Nanobody substitutions against a bacterial stress-induced morphogen

The target is a stress-induced morphogen from Pseudomonadota, or possibly one domain of it: MNINQARITRFESDLRSAFQVGHLHIEDESHLHAGHAGAASGGGHFKLTIVAPEFEGMTKVARHRAIYAALNSHFPDAIHALTILAYTPSESTH

Its binding site consists of a strand edge, neighboring helices and nearby loops. The starting binder is a 121-residue nanobody: QVQLVETGGGLVQPGGSLRLSCTASGFTISDYEMNWVRQAPGKGLEWLSSIEAGSDTTTYADSVKGRFTISRDNAKNTLYLQMNSLQPDDTAVYFCARNDDDNGYEGTIYWGQGTQVTVSS

Backbone model:
Amino acid sequence: MNINQARITRFESDLRSAFQVGHLHIEDESHLHAGHAGAASGGGHFKLTIVAPEFEGMTKVARHRAIYAALNSHFPDAIHALTILAYTPSESTH
Amino acid sequence: QVQLVETGGGLVQPGGSLRLSCTASGFTISDYEMNWVRQAPGKGLEWLSSIEAGSDTTTYADSVKGRFTISRDNAKNTLYLQMNSLQPDDTAVYFCARNDDDNGYEGTIYWGQGTQVTVSS
């Protein structure tokens, strides 16, 4: 298991602790960013898709900030960039 | 490719001032919303200030309003945070962040490595 897969496992655990997740997928996109030296920074680029009822009534900014609050312990070492797609169950067709 | 490098942190006495710099590479800083965010020891991320893409419109958290000023120098591709009247509660790692706005529910934030600010007598 590489370091980013181990990080994803920890991210998933923290997100499932904070939200009643209906769908959760985290993809390591670090390989798509040529010129970003992972060895120097150590942090990865991740894409997170999450469906949870807690997002009901929240703006995009509020949903993203709640997600960052759940992931606080991983800064700055694990996350260089994070792309978030956050939906309520009614917004998701998955 | 996208890189954000914060500098200017250090040790300062209460009541003092610091100016943080964030040099951007791989993109033009004025094309994006830019943010300052801090993380105090044992605490979560606190979003301090933003400056809009293509304008001088700025926002501030209540905790820093009147003491901190966000600005940018487009010729140097550099974002600044002027911090005045610093207190021990301002001790934190300070991050520069680029926020990519997208239609719908997608958003990407790119983070620098941060710079340590310590306010102590």

Numbering runs sequentially along each chain and follows no antibody scheme. The binder's CDR3 loop pairs backbone to backbone with target Leu82 and Ile84, while its framework covers target Tyr68 and Phe75. All structures and outcomes here are computed predictions, untested by experiment. Each mutant is made from, and compared with, the incumbent, meaning the best design so far.

1. What does Asp56Gly/Tyr105Asp/Glu106Gly do? Binder Asp56, in CDR2, has no steady contact, Tyr105 lies against target Arg63, Tyr87 and Glu91, and Glu106 against target Thr83 and Leu85. The calculation strongly disfavors this mutant and finds no reliable pose. Stripping two adjacent packing side chains is a plausible cause.

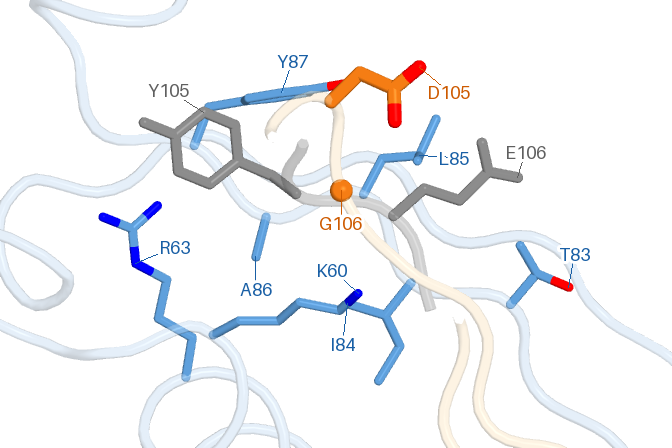
Tyr105Asp/Glu106Gly, with old side chains gray, new ones orange, and target residues including Arg63, Leu85 and Tyr87 blue. These views use one predicted model apiece and draw its polar contacts as dashes; the description keeps to bonds found in a majority of the models.

2. How does Asp102Ile/Tyr105Glu/Thr108Asn fare? Besides the Tyr105 ring, it replaces binder Asp102, whose backbone hydrogen-bonds to target Lys60, and Thr108, which bonds to and rests on target Thr83. It is heavily disfavored, with no dependable placement. Glutamate near target Glu91 may add repulsion to lost packing.

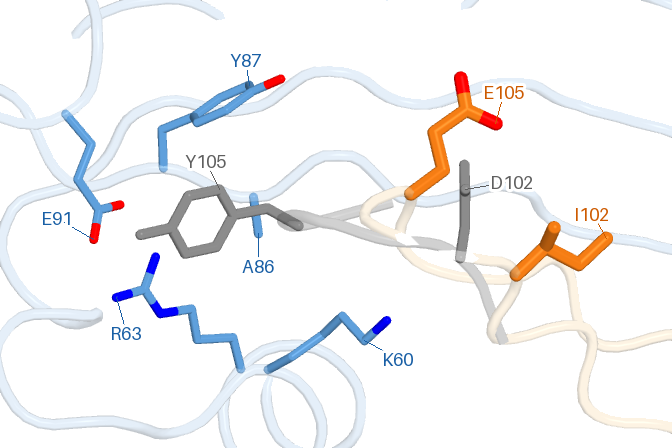
Asp102Ile/Tyr105Glu laid onto the incumbent's pose, near target Lys60, Tyr87 and Glu91.

3. What follows from Asp101Gly/Glu106Gly/Ile109Leu? Binder Asp101 forms a salt bridge with target Lys60, Glu106 lies along the target strand, and Ile109 touches target Tyr68. The calculation goes strongly against it and leaves the pose uncertain. Two glycines remove side-chain contacts and probably loosen the loop.

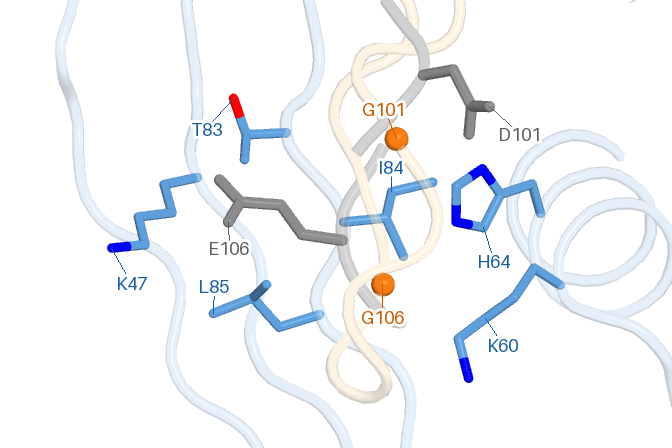
Asp101Gly/Glu106Gly beside target Lys60, Thr83 and Leu85.

4. Where does Glu106Tyr/Gly107Ala/Ile109Leu rank? Binder Glu106 contacts target Thr83 and Leu85, while Gly107 and Ile109 pair with the backbone of target Ile84 and Leu82. It falls far below the incumbent. With no trustworthy pose, the loss cannot be assigned to any one substitution.

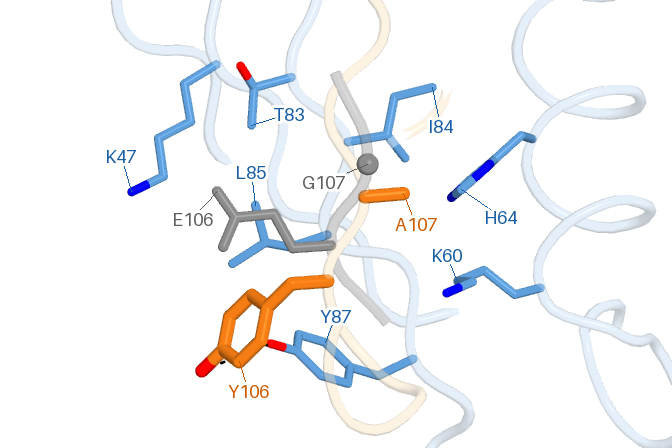
Glu106Tyr/Gly107Ala beside target Thr83, Ile84 and Leu85.

5. What is the effect of Asp102Ser/Tyr105Gly? Binder Asp102 reaches target Lys60 through its backbone, and Tyr105 both packs against and hydrogen-bonds to target Glu91. The pair is strongly disfavored, and no convincing complex emerges. Losing the ring is the likelier cause, since serine could keep a backbone bond.

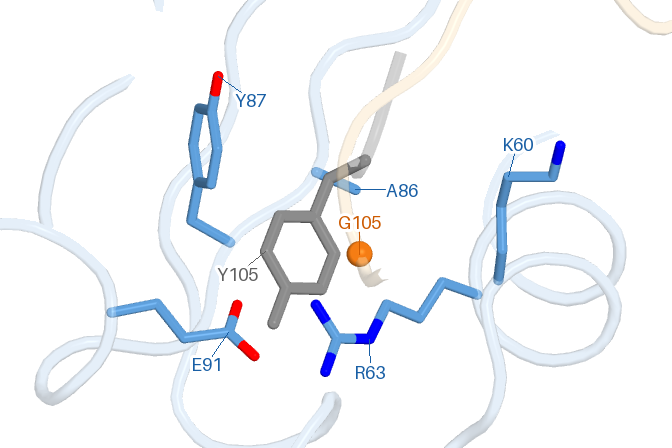
Tyr105Gly beside target Arg63, Tyr87 and Glu91.

6. How does Gly107His/Thr108Asn compare? The original residues hydrogen-bond to target Ile84 and Thr83, respectively. By a wide margin, the calculation disfavors the change. The pose is unresolved, but histidine may be too bulky for the paired strand.

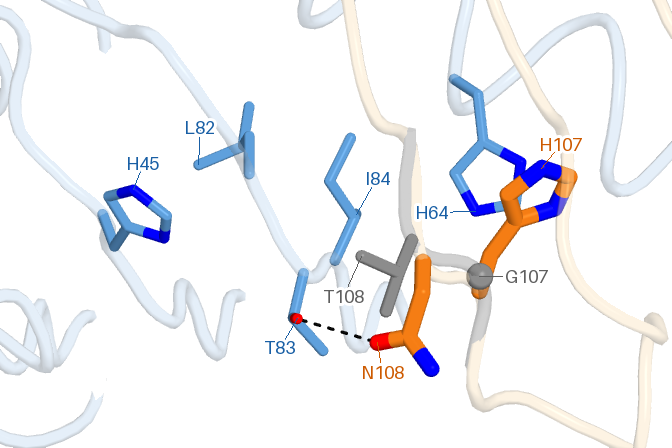
Gly107His/Thr108Asn beside target His64, Thr83 and Ile84.

7. What happens with Asp101Gly/Ile109Leu, at the residues that bridge to target Lys60 and lean on target Tyr68? The mutant is strongly disfavored. Leucine keeps isoleucine's contacts, but glycine only grazes target Lys60, and binder Gln113 leaves target Ser41. The missing salt bridge probably contributes, though leucine's different shape may too.

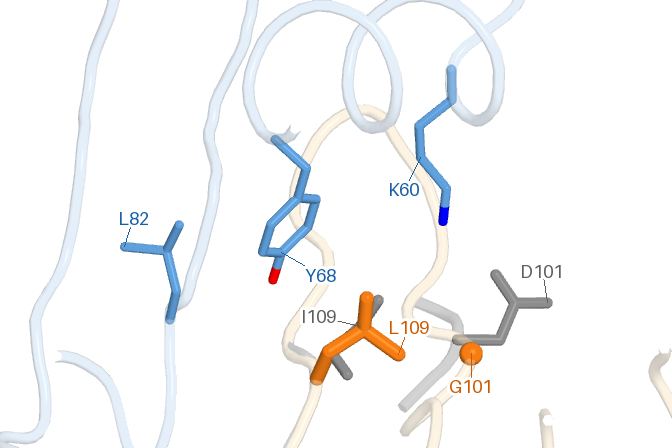
Asp101Gly/Ile109Leu beside target Lys60, Tyr68 and Leu82.

8. What does Gly107Tyr/Ile109Gly/Tyr110Ser bring? Binder Gly107 pairs with target Ile84, Ile109 meets target Tyr68, and Tyr110 covers target His45 and Ala81. It is sharply disfavored and cannot be placed reliably. Crowding at the first position and lost packing at the others could both matter.

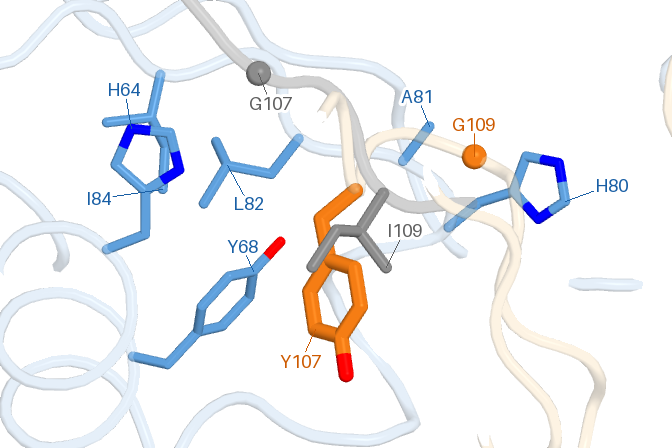
Gly107Tyr/Ile109Gly laid onto the incumbent's pose, near target His64, Tyr68 and Ile84.

9. How is Tyr105Leu/Ile109Trp/Tyr110Leu judged? The old side chains rest on target residues including Tyr87, Tyr68 and His45, respectively. The calculation disfavors it. Binder Leu105 retains only target Tyr87, Trp109 adds packing and a hydrogen bond with target His64, and Leu110 shifts to target His80. Binder Gln39 gains a bond to target Asn72, while Trp111 loses one to target His80. The gains apparently fail to offset the losses.

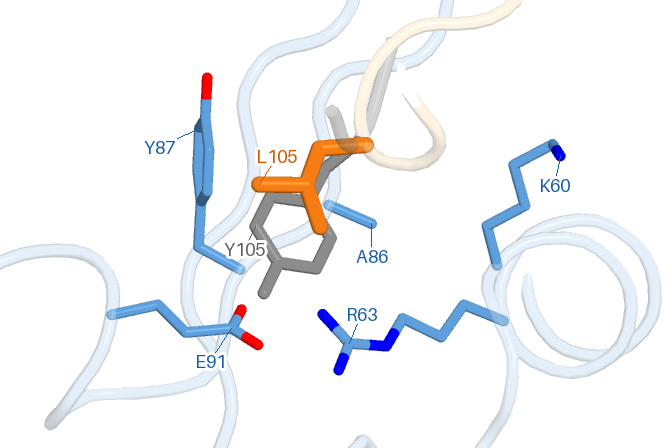
Tyr105Leu beside target Arg63, Tyr87 and Glu91.

10. What comes of Glu52Ser/Asn103Ser, at CDR2 and CDR3 positions with no steady target contact? This mutant is favored by the calculation and becomes the incumbent, carrying both substitutions forward. Binder Ser52 still has no steady partner, and Ser103 merely brushes target Lys60, so the contacts do not explain the gain.

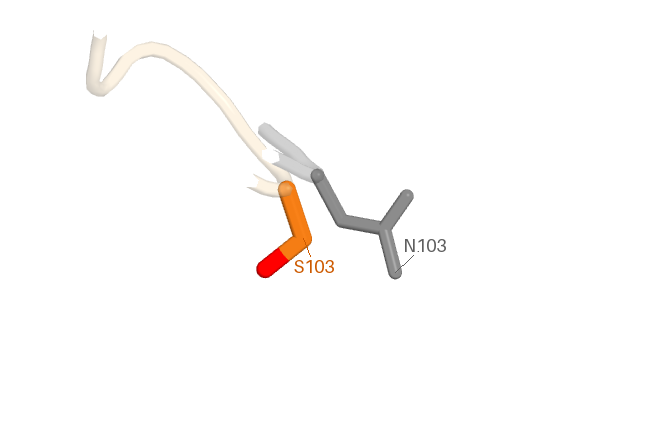
Asn103Ser, with no target residue near enough to draw.

11. What does Tyr105His/Gly107Pro/Tyr110His do? In this incumbent, binder Tyr105 lies on target Tyr87 and Glu91, Gly107 pairs with target Ile84, and Tyr110 touches target Ala81. The mutant is heavily disfavored, without a credible pose. Proline lacks a backbone amide hydrogen and could disrupt strand pairing, although its effect is not isolated.

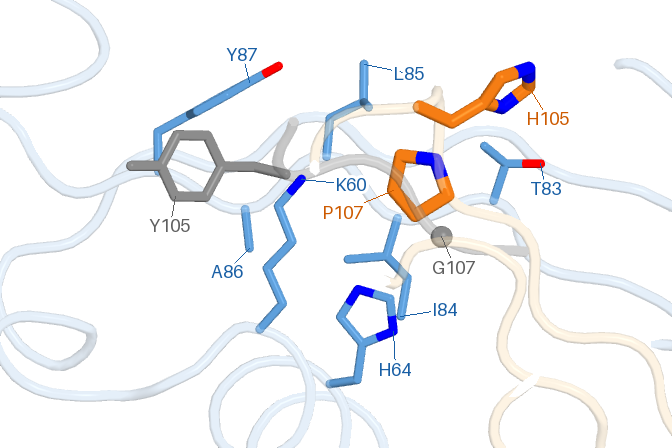
Tyr105His/Gly107Pro beside target His64, Ile84 and Tyr87.

12. How does Gly107Asp fare alone, where glycine's sole contact is a backbone bond with target Ile84? The calculation strongly disfavors it. That bond survives and aspartate presses against target Lys60 and His64. Farther away, binder Leu45 loses its bond to target Asn72, and binder Gln39 switches from that residue's backbone to its side chain. A charged group in this tight space may displace the binder.

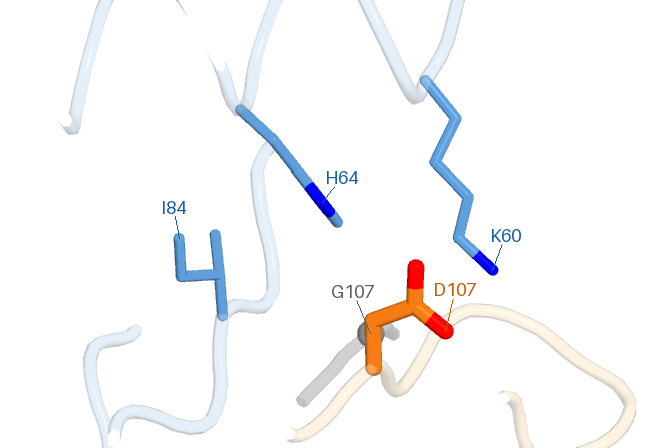
Gly107Asp beside target Lys60, His64 and Ile84.

13. What about Asp101Met, at the salt bridge to target Lys60? It is disfavored. Methionine settles against target Lys60 and His64, which suggests that nonpolar packing here is worth less than the charge pair.

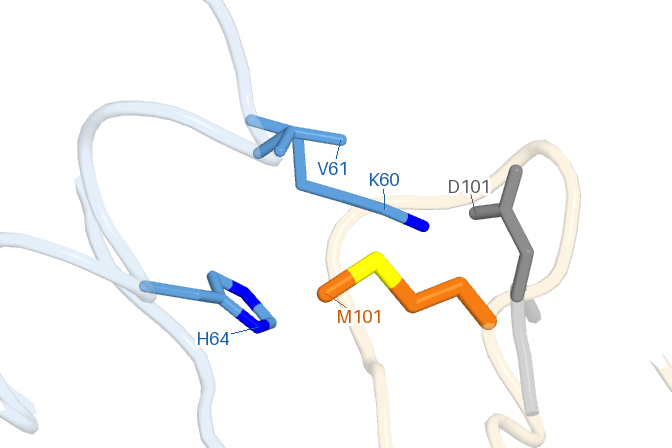
Asp101Met beside target Lys60, Val61 and His64.

14. Where does Thr108Gly/Ile109Met land? Threonine bonds to and rests on target Thr83, and isoleucine contacts target Tyr68. The pair is strongly disfavored, and its pose is uncertain. Glycine gives up threonine's contacts and its preference for strand geometry, a possible explanation.

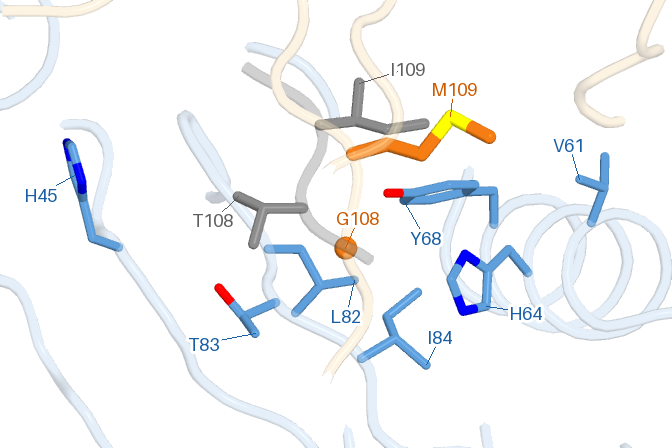
Thr108Gly/Ile109Met beside target Tyr68, Leu82 and Thr83.

15. What results from Asp101Glu/Thr108His/Ile109Met, at the residues facing target Lys60, Thr83 and Tyr68? The calculation disfavors it by a large margin, yielding no reliable complex. Glutamate keeps the charge, so suspicion falls on the lost threonine, though the other substitutions may contribute.

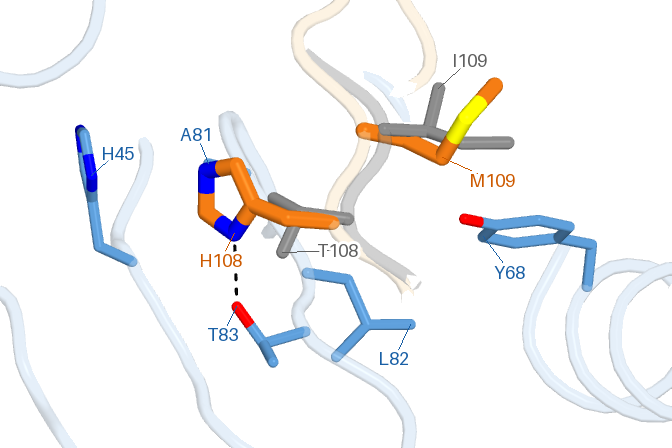
Thr108His/Ile109Met beside target His45, Tyr68 and Thr83.

16. How does Thr108His/Tyr110Gln rank? The outgoing side chains sit on target Thr83 and Ala81. This mutant is sharply disfavored and has no dependable pose. Every mutant replacing binder Thr108 so far has fallen steeply, hinting that its small hydroxyl side chain suits target Thr83.

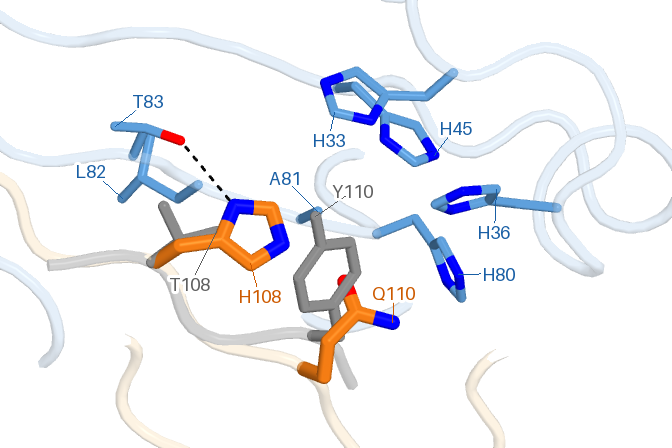
Thr108His/Tyr110Gln beside target His45, Ala81 and Thr83.

17. What follows from Gly104Asp, where the glycine backbone hydrogen-bonds to target Lys60? The calculation favors it, and it joins the incumbent. Aspartate hardly contacts target Lys60, but binder Tyr105 gains a backbone-to-backbone bond with target Ala86. The benefit may come from a loop shape that extends the strand pairing.

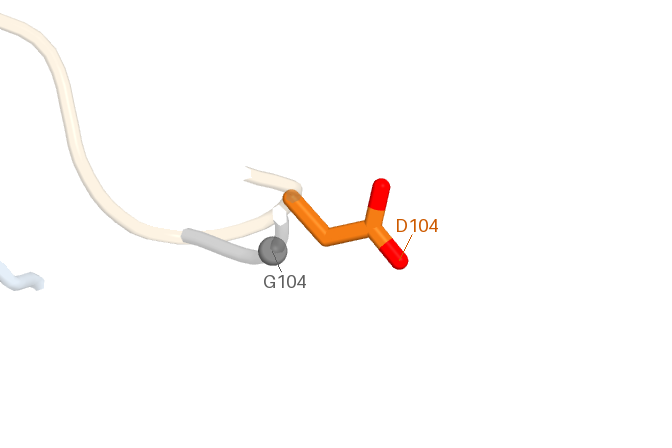
Gly104Asp, with no target residue within drawing range.

18. What does Tyr105Asp do alone? The ring lies on target Tyr87 and Glu91, and the backbone bonds to target His64 and Ala86. The substitution is disfavored. Aspartate keeps only the contact with target Tyr87, probably because a short acid covers less surface and is a poor neighbor for target Glu91.

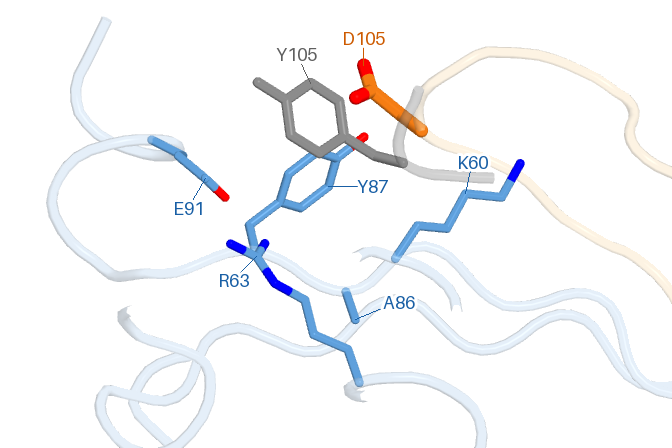
Tyr105Asp beside target Ala86, Tyr87 and Glu91.

19. How does Asp104Pro/Gly107Ala/Ile109Met compare? Binder Asp104 grazes target Lys60, Gly107 pairs with target Ile84, and Ile109 pairs with target Leu82 while touching target Tyr68. Favored by the calculation, this mutant becomes the incumbent. Proline likewise only skims target Lys60, both backbone bonds persist, and methionine gives up the packing on target Tyr68. These contacts do not explain the gain. Proline may stiffen the loop helpfully, but no substitution can be credited separately.

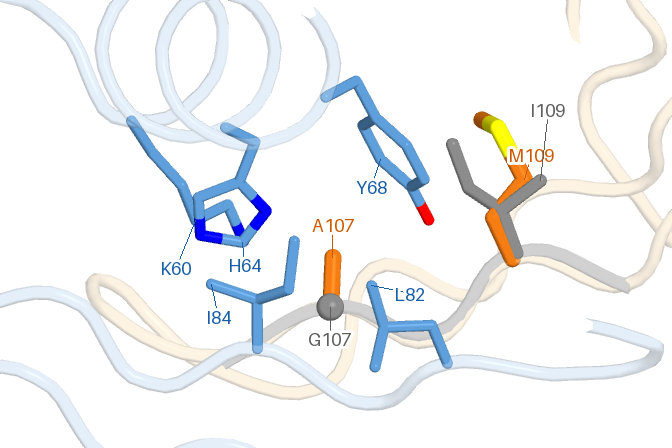
Gly107Ala/Ile109Met beside target Tyr68, Leu82 and Ile84.

The best design overall is mutant 19, which carries Glu52Ser/Asn103Ser/Gly104Pro/Gly107Ala/Ile109Met relative to the start. It is strongly favored over the starting binder and has a confidently predicted interface. Its sequence is: QVQLVETGGGLVQPGGSLRLSCTASGFTISDYEMNWVRQAPGKGLEWLSSISAGSDTTTYADSVKGRFTISRDNAKNTLYLQMNSLQPDDTAVYFCARNDDDSPYEATMYWGQGTQVTVSS

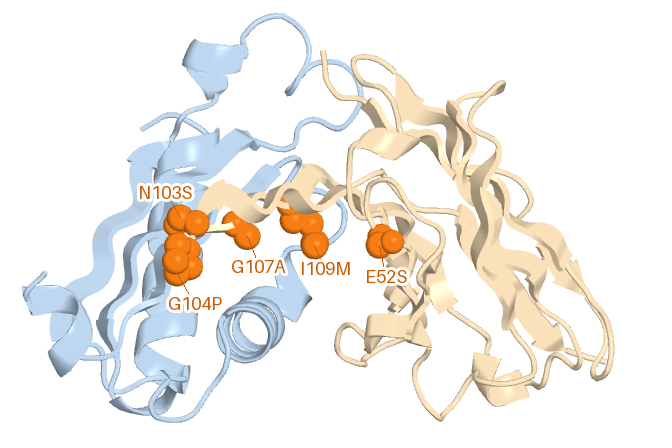
The whole final complex, with the target pale blue, the binder pale orange and side chains that differ from the start as orange spheres.

Against this target, the predictions favor a binder that extends the strand edge, with the backbones of binder positions 105, 107, 109 and 111 pairing with target Ala86, Ile84, Leu82 and His80. Single substitutions support aspartate at binder 101 opposite target Lys60, and tyrosine at 105 against target Tyr87 and Glu91. Evidence from combined substitutions, which is less direct, supports keeping binder Glu106, Thr108 and Tyr110 along the strand. The framework's hydrophobic Leu45, Trp47, Phe95 and Trp111 cover the patch around target Tyr68, Phe75 and Pro76, although no mutant tests them.

Favored designs keep binder 107 small, as glycine or alanine, and 109 nonpolar, as isoleucine or methionine. Context matters, since alanine and methionine also appear there in strongly disfavored mutants. There is room for change at binder 52, 103 and 104, whose side chains make little contact. The predictions argue against bulk or charge at 107, removing the acid at 101 or the tyrosine at 105, and replacing contacting CDR3 side chains with glycine.